Side-chain swaps in a minibinder against an alphaproteobacterial aldolase

The target was an aldolase from Alphaproteobacteria, possibly a single domain of the protein. Its site comprised two helical stretches and an adjoining loop, with hydrophobic side chains set among charged ones.

Target sequence: MSFDDRKKASEKKFEMDQQSMFKIEARASKLIGAWAAEKMGLEGDAIAEYAKEVVVANLDEPGYDDVKRKLMGDFSEYEVSVSEHEIDHMIIKFVEMATEQVLQDTKG

Starting binder, 73 residues: QSARRRYLLERIEILLRIARKEGTPELAAEASDLFRQFVRASEGDGEEAEEEIGRLLREFADFILEFLGIADQ

Here is the predicted structure of the unmutated complex.
Amino acid sequence: MSFDDRKKASEKKFEMDQQSMFKIEARASKLIGAWAAEKMGLEGDAIAEYAKEVVVANLDEPGYDDVKRKLMGDFSEYEVSVSEHEIDHMIIKFVEMATEQVLQDTKG
Amino acid sequence: QSARRRYLLERIEILLRIARKEGTPELAAEASDLFRQFVRASEGDGEEAEEEIGRLLREFADFILEFLGIADQ
């Protein structure tokens, strides 16, 4: 078995299942919420409270469309200068971070 | 709103399976109790039912963040 064959076998064993997807979405939503709260200048317990509301938004609808709409509305209210394109980029970034973190947690 | 409620039930059932597989019996019992409350609220109509569903979603979010070990970040 070559090095490439072993790598491919490892990647196939790492199939995303329904439970892993749930964990990723929850962690990504928390990360997105914390970043957004910081952009709005929230501090202390308010950061955690905002991140929870982003988790709720993610629960409410498939994907991240509800999360994105929430961020755009709240950024407008707090006069945060973050474009829709940057929000899209950051959602992708945090989903990738969450995926890596969940995969590390399941290694064992 | 029945499509939304059905979607939420599917998401909460996933959480139950995670709690039963990876959690303690106490955590699995907490998740089961929240699910039962949500099913009961989902059978109701009107603003009272929607308010209870909203409250339960926040309790689920708290449970998710605490259970997955991400509340401290």

All structures and outcomes here were predictions, with no experimental measurement behind them.

At the start, binder helix 1 ran from target Asp60 and the neighboring loop across Phe22 to Gln19 and Lys23. Binder helix 3 lay against target residues including Ala26, Lys30, Lys52, Val55 and Leu59. Each trial made swaps in the working design, the best binder up to that point, and was compared with it.

1. Valine in place of Ile14 and threonine in place of Ile18 lowered predicted affinity. On helix 1, Val14 still met target Gln18, Gln19 and Phe22, but Thr18 only grazed target Gln19, Phe22 and Lys23, which isoleucine had covered. Binder Arg11 also lost contact with target Phe22. The smaller side chains probably covered this patch less well.

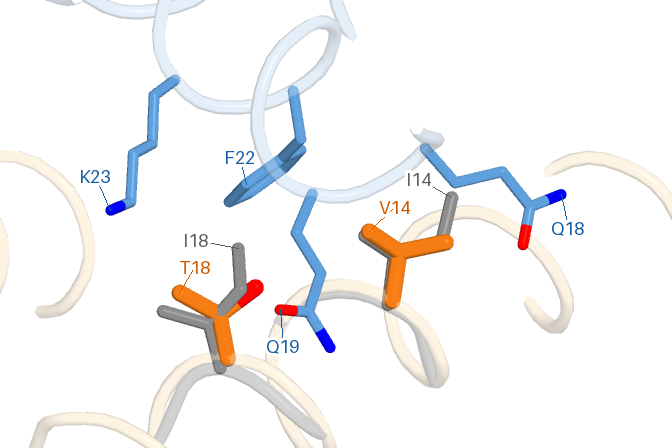
Valine in place of Ile14 and threonine in place of Ile18, with old side chains gray, new ones orange and target Gln18, Gln19, Phe22 and Lys23 blue. Only one of the repeated predictions is pictured each time, with dashes for its possible hydrogen bonds; the text follows the consensus of the predictions, so the two can differ.

2. Glutamine in place of Ile64 and phenylalanine in place of Leu65 were strongly disfavored by the calculation. On helix 3, Ile64 had bridged target Phe22 and Leu59, while Leu65 lay against target Lys30, Lys52 and Val55. The variant could not be placed reliably. An amide between hydrophobic residues, a ring too bulky for its space, or both may have been responsible.

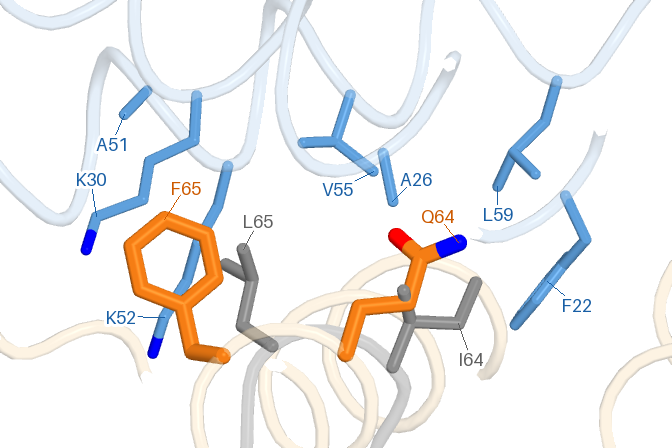
Glutamine in place of Ile64 and phenylalanine in place of Leu65, with target Phe22, Lys30, Lys52, Val55 and Leu59.

3. With proline in place of Ile64 and isoleucine in place of Leu65, predicted affinity was far lower. The same two hydrophobic contacts were altered, and the binding geometry was again uncertain. Proline lacks a backbone amide hydrogen and could have distorted helix 3, although its effect was not separated from that of isoleucine.

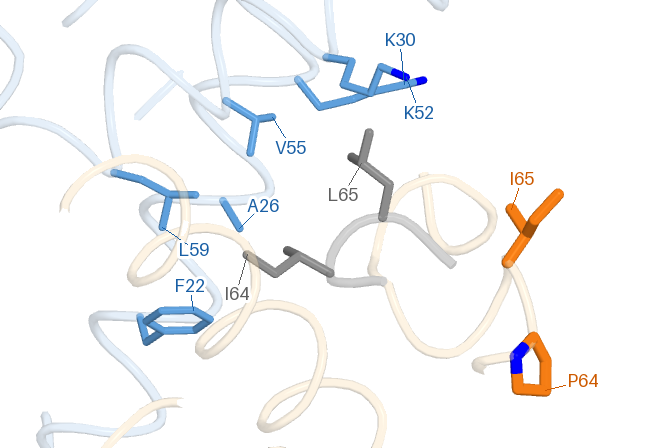
Proline in place of Ile64 and isoleucine in place of Leu65, overlaid on the earlier pose beside target Phe22, Lys52, Val55 and Leu59.

4. Lysine in place of Glu22 underperformed by a wide margin in silico. Binder Glu22 had formed a salt bridge with target Lys23, and the variant yielded no dependable model of the complex. Reversing the charge presumably turned an attraction into a repulsion.

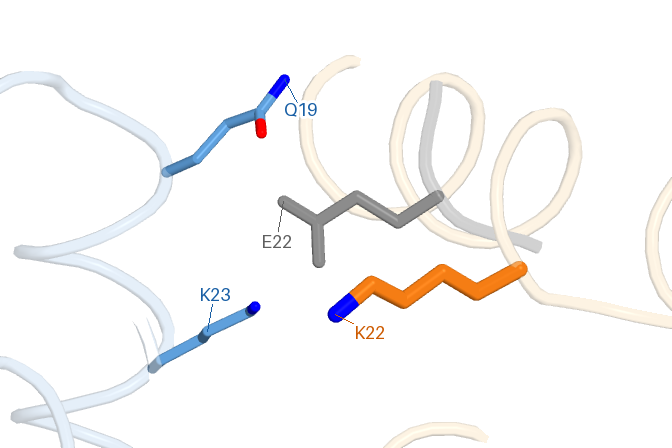
Lysine in place of Glu22, with target Gln19 and Lys23.

5. Valine in place of Arg58 and proline in place of Leu68 were expected to reduce affinity sharply. Arg58 had only brushed target Lys52 and Val56, whereas Leu68 rested on target Lys23. No clear binding mode emerged. Both new residues suit a helix less well than the old ones, proline especially, so helix 3 may have been disturbed.

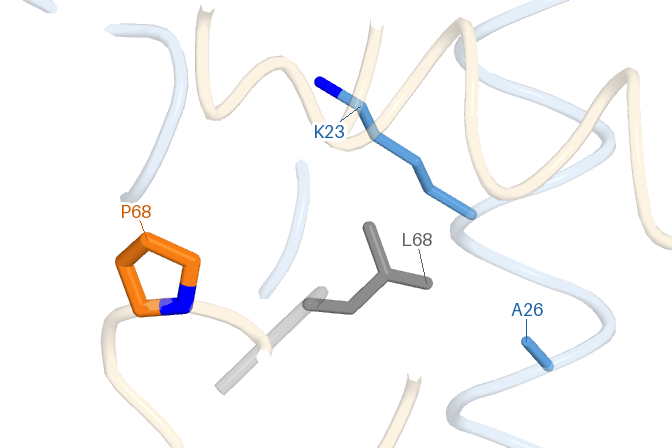
Proline in place of Leu68, overlaid on the earlier pose beside target Lys23 and Ala26.

6. Leucines in place of Phe60 and Phe63 were favored by the calculation, and this variant became the working design. Neither ring had touched the target consistently, nor did Leu63, but Leu60 reached target Leu59. Binder Leu57 joined it there, and binder Ile64 added target Ala26 and Val55. Binder Leu68 and Ile70 left target Lys23 and Arg27, respectively. The smaller side chains may have let helix 3 settle closer to the hydrophobic surface.

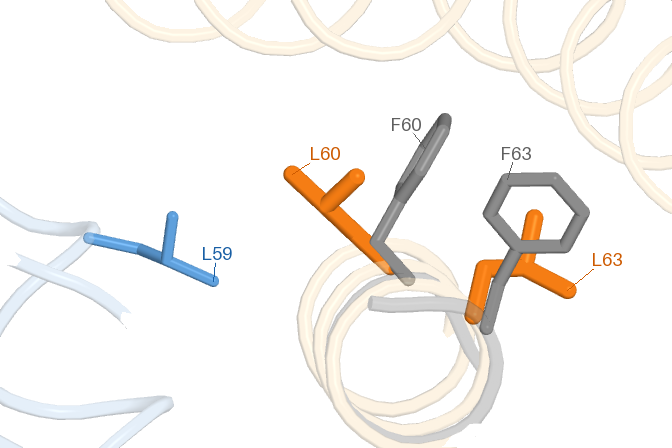
Leucines in place of Phe60 and Phe63, with target Leu59.

7. Leucine in place of Arg17 and aspartate in place of Leu68 gave much lower predicted affinity. Arg17 had made only glancing contact with target Gln18 and Gln19, while Leu68 by now sat against target Ala26, Arg27 and Lys30. The variant's position was unresolved. Despite the nearby positive charges, aspartate plausibly could not replace leucine's nonpolar packing, though the other swap may have contributed.

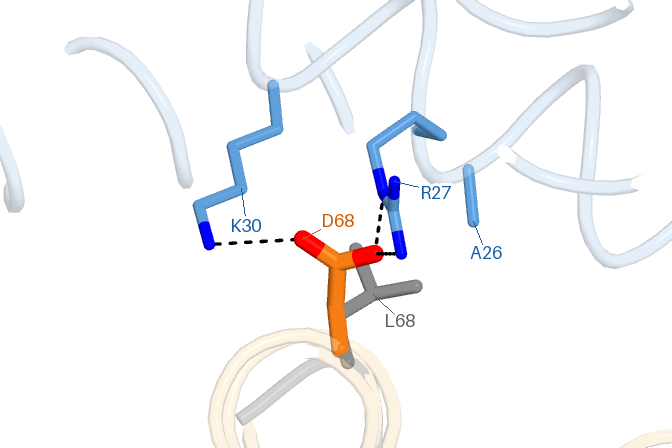
Aspartate in place of Leu68, with target Ala26, Arg27 and Lys30.

8. Serine in place of Arg58 and tyrosine in place of Phe67 outperformed the working design in silico, and both were kept. Arg58 had skimmed target Lys52, Glu53 and Val56, whereas Ser58 hydrogen-bonded to that lysine. Tyr67 preserved the ring's contact with target Lys23, and binder Leu8 regained target Leu59. A small hydroxyl group probably suited a neighboring lysine better than another positive charge did, but neither swap was tested alone.

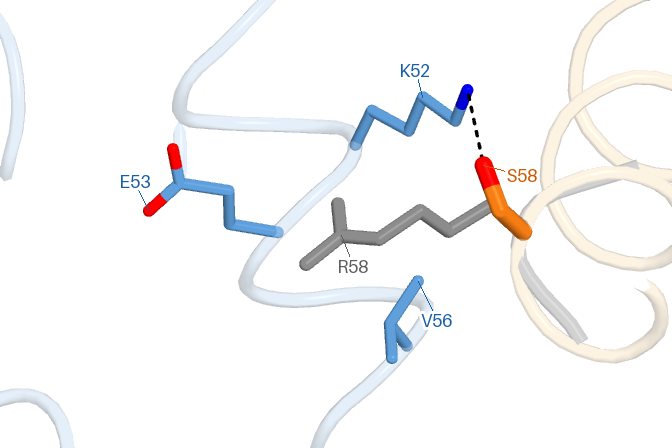
Serine in place of Arg58, with target Lys52, Glu53 and Val56.

9. Methionine in place of Leu65 and valine in place of Asp72 were heavily disfavored by the calculation. Met65 retained target Lys30 and Lys52 and added Ala51, while Val72 gave up a salt bridge to target Arg27. Binder Arg17 gained a hydrogen bond to target Gln18, but binder Leu8, Ile64 and Tyr67 lost target Leu59, Ala26 and Lys23, respectively. These scattered losses suggested a shift in the overall fit, which either swap could have caused.

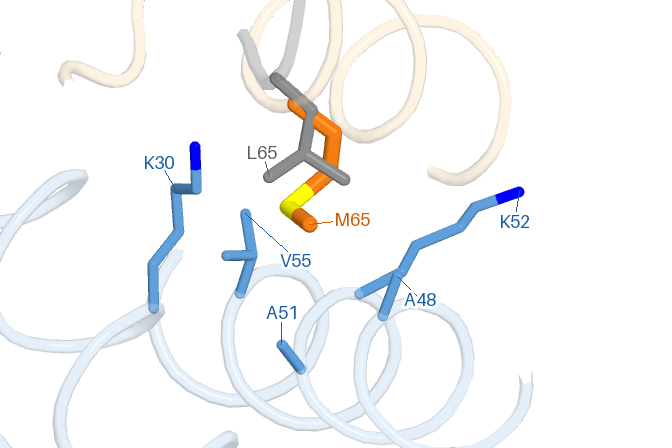
Methionine in place of Leu65, with target Lys30, Ala51, Lys52 and Val55.

10. Proline in place of Leu68, this time alone, greatly lowered predicted affinity. Leucine had covered target Ala26, Arg27 and Lys30, and no trustworthy complex was obtained for the variant. Proline was thus sufficient for a large penalty, probably through lost packing, a disturbed helix or both.

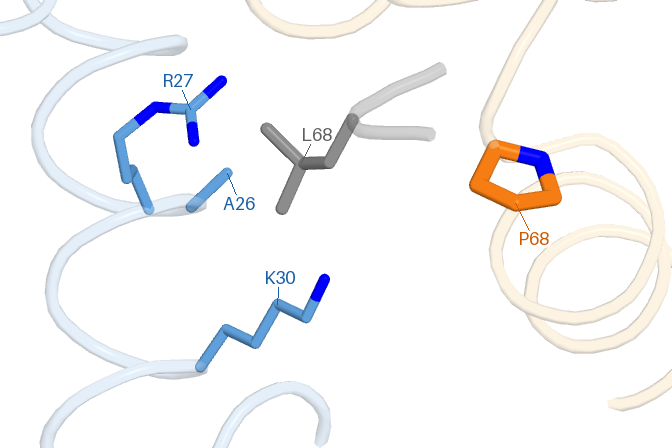
Proline in place of Leu68, overlaid on the earlier pose beside target Ala26, Arg27 and Lys30.

11. Alanine in place of Ser42 and valine in place of Ala71 left predicted affinity about the same and were not adopted. Position 42, on helix 2, made no lasting target contact with either side chain. Ala71 had lightly touched target Arg27, and Val71 added only a faint contact with target Asp105. Both positions appeared peripheral.

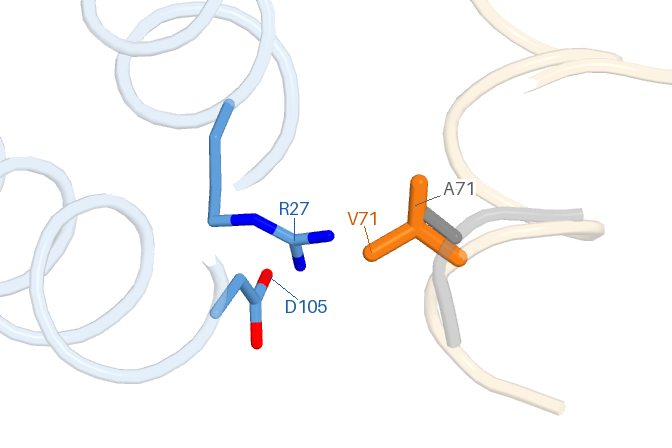
Valine in place of Ala71, with target Arg27 and Asp105.

12. Leucine in place of Tyr7 and serine in place of Asp72 roughly matched the working design in silico and were not kept. Leu7 held target Glu61 and Pro62 but lost Asp60, and Ser72 lost the salt bridge to target Arg27. Binder Arg11 gained hydrogen bonds to the backbone of target Asn58 and Leu59. Either these compensated or the lost contacts mattered little, so the missing bridge alone seemed unlikely to explain trial 9.

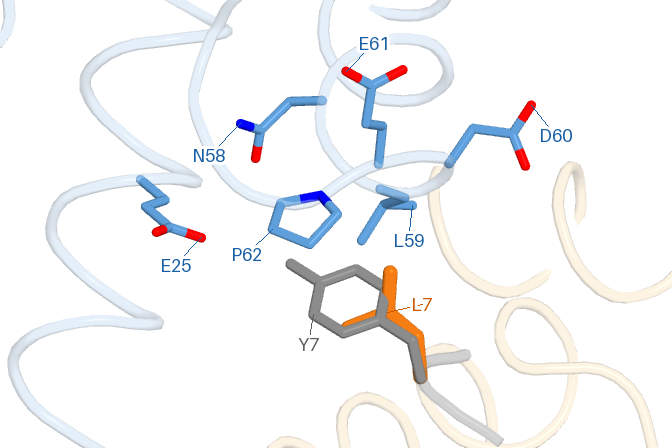
Leucine in place of Tyr7, with target Asn58, Leu59, Asp60, Glu61 and Pro62.

13. Glutamine in place of Leu57 was expected to enhance affinity and entered the working design. Gln57 kept leucine's packing against target Val56 and Leu59 while adding hydrogen bonds to target Asp60 and the Val56 backbone. Binder Tyr7, Ala61 and Leu65 also gained target Leu59, Val56 and Val55, respectively. Glutamine apparently suited this edge of the hydrophobic patch, its methylene groups packing while its amide reached polar partners.

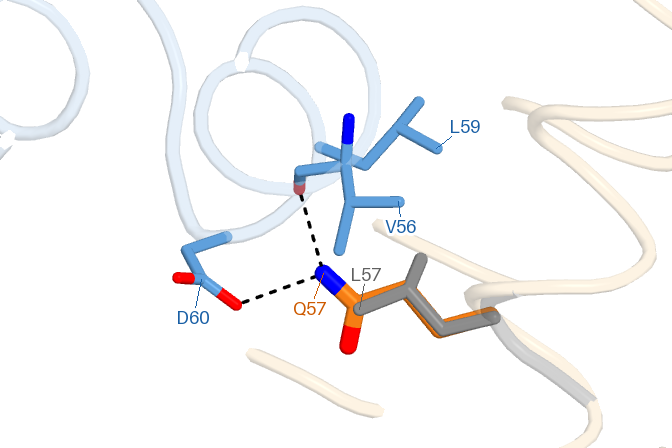
Glutamine in place of Leu57, with target Val56, Leu59 and Asp60.

14. Arginine in place of Leu8 and glutamine in place of Leu15 underperformed severely in silico. Arg8 exchanged packing on target Leu59 for a salt bridge with target Asp60, while binder Arg4 lost its own bridge to that residue. Binder Gln57 lost both its packing and its hydrogen bond at target Val56. Gln15 still met target Phe22, but with a polar side chain. The pair seemed to sacrifice hydrophobic contact for no net gain in charge pairing.

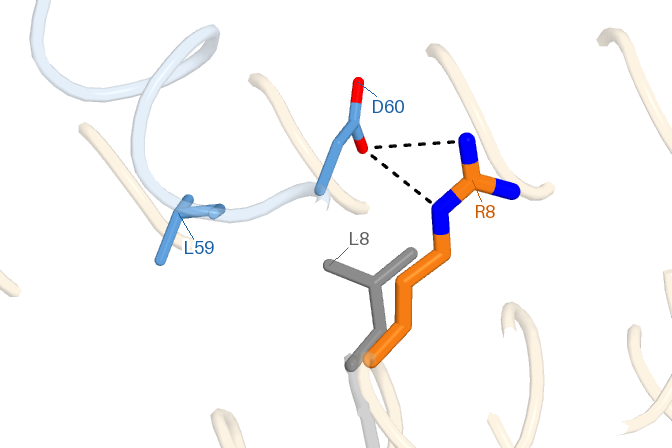
Arginine in place of Leu8, with target Leu59 and Asp60.

15. With tyrosine in place of Ile14 and glutamine in place of Ile18, predicted affinity was lower. Tyr14 kept the same partners, target Gln18, Gln19 and Phe22. The new glutamine hydrogen-bonded to target Gln19 and still lay against target Phe22 and Lys23, while binder Tyr67 lost that lysine. The contacts did not clearly explain the decline, although, as in trial 1, the paired isoleucines may simply have fitted better.

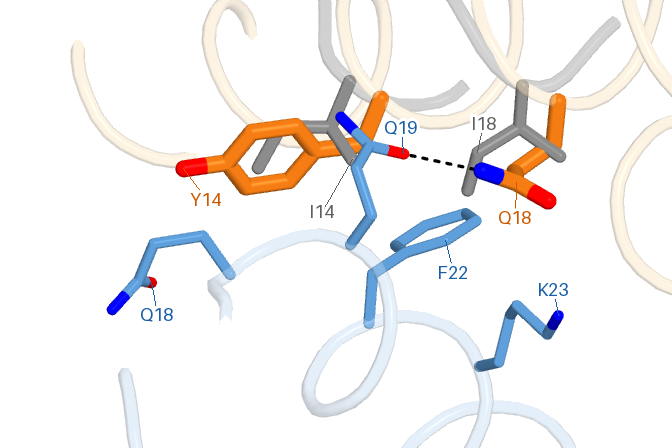
Tyrosine in place of Ile14 and glutamine in place of Ile18, with target Gln18, Gln19, Phe22 and Lys23.

16. Valine in place of Ala61 and tryptophan in place of Asp72 were expected to reduce affinity greatly. Val61 met target Lys52, Val55 and Val56, as alanine had, and Trp72 traded the bridge to target Arg27 for contact with target Lys30, Ala48 and Ala51. Binder Gln57, Asp62 and Ile64 lost packing against target Leu59, Lys52 and Ala26, respectively. Added bulk at either position may have displaced helix 3.

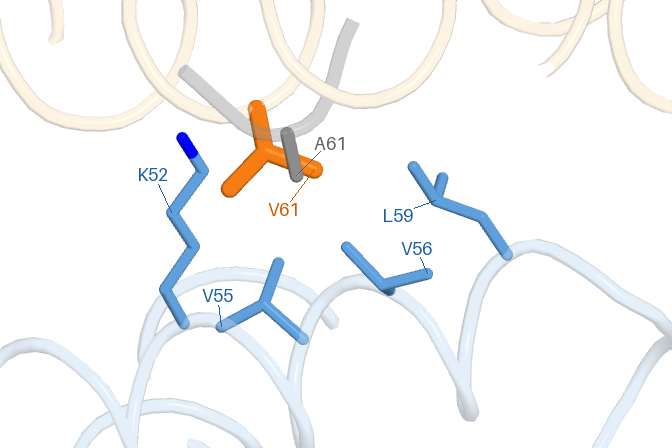
Valine in place of Ala61, with target Lys52, Val55, Val56 and Leu59.

17. Glutamate in place of Arg17 made little difference to predicted affinity and was not retained. Arginine had been in marginal contact with target Gln18 and Gln19, and glutamate only brushed the latter. Binder Leu65 lost target Val55 without evident cost. Unlike the reversal in trial 4, this one broke no salt bridge, which probably explained the tolerance.

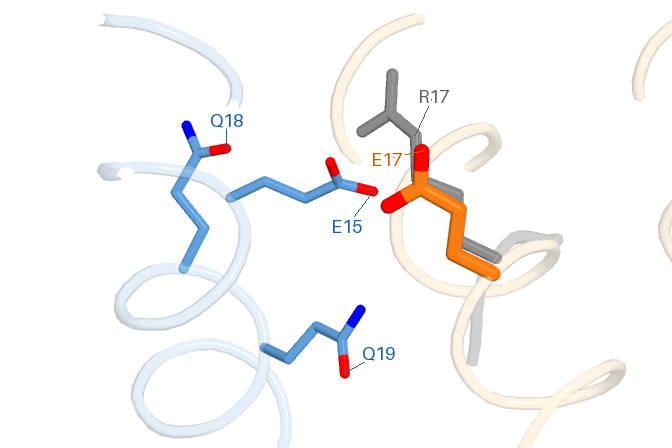
Glutamate in place of Arg17, with target Glu15, Gln18 and Gln19.

The best design overall came from trial 13 and carried Gln57, Ser58, Leu60, Leu63 and Tyr67, all on helix 3. Its predicted affinity was far higher than that of the starting binder, and its interface was modelled with confidence.

Final binder: QSARRRYLLERIEILLRIARKEGTPELAAEASDLFRQFVRASEGDGEEAEEEIGRLQSELADLILEYLGIADQ

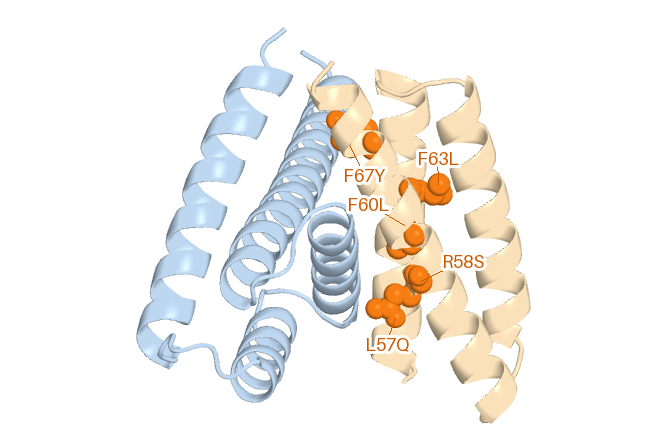
The final complex, with the target pale blue, the binder pale orange and side chains that differ from the start as orange spheres.

The predictions favored a binder that covered target Phe22, Ala26, Val55 and Leu59 with aliphatic side chains. These were binder Leu8, Ile14, Leu15 and Ile18 on helix 1, and Leu60, a small Ala61, Ile64, Leu65 and Leu68 on helix 3. Around that patch, single swaps supported an acid at binder position 22, facing target Lys23, and a glutamine at position 57 that could both pack and hydrogen-bond. The favored model also paired binder Arg4 and Arg11 with target Asp60 and Glu25, and binder Ser58 and Asp62 with target Lys52. Binder positions 7, 17, 42 and 71 tolerated some change, as did position 72 with serine.

The calculation argued most directly against proline at binder position 68 and lysine at position 22. From paired swaps, and so less certainly, it also argued against polar or charged replacements for the aliphatic contacts at positions 8, 15, 18, 64 and 68, proline at 64, extra bulk at 61 and departures from leucine at 65.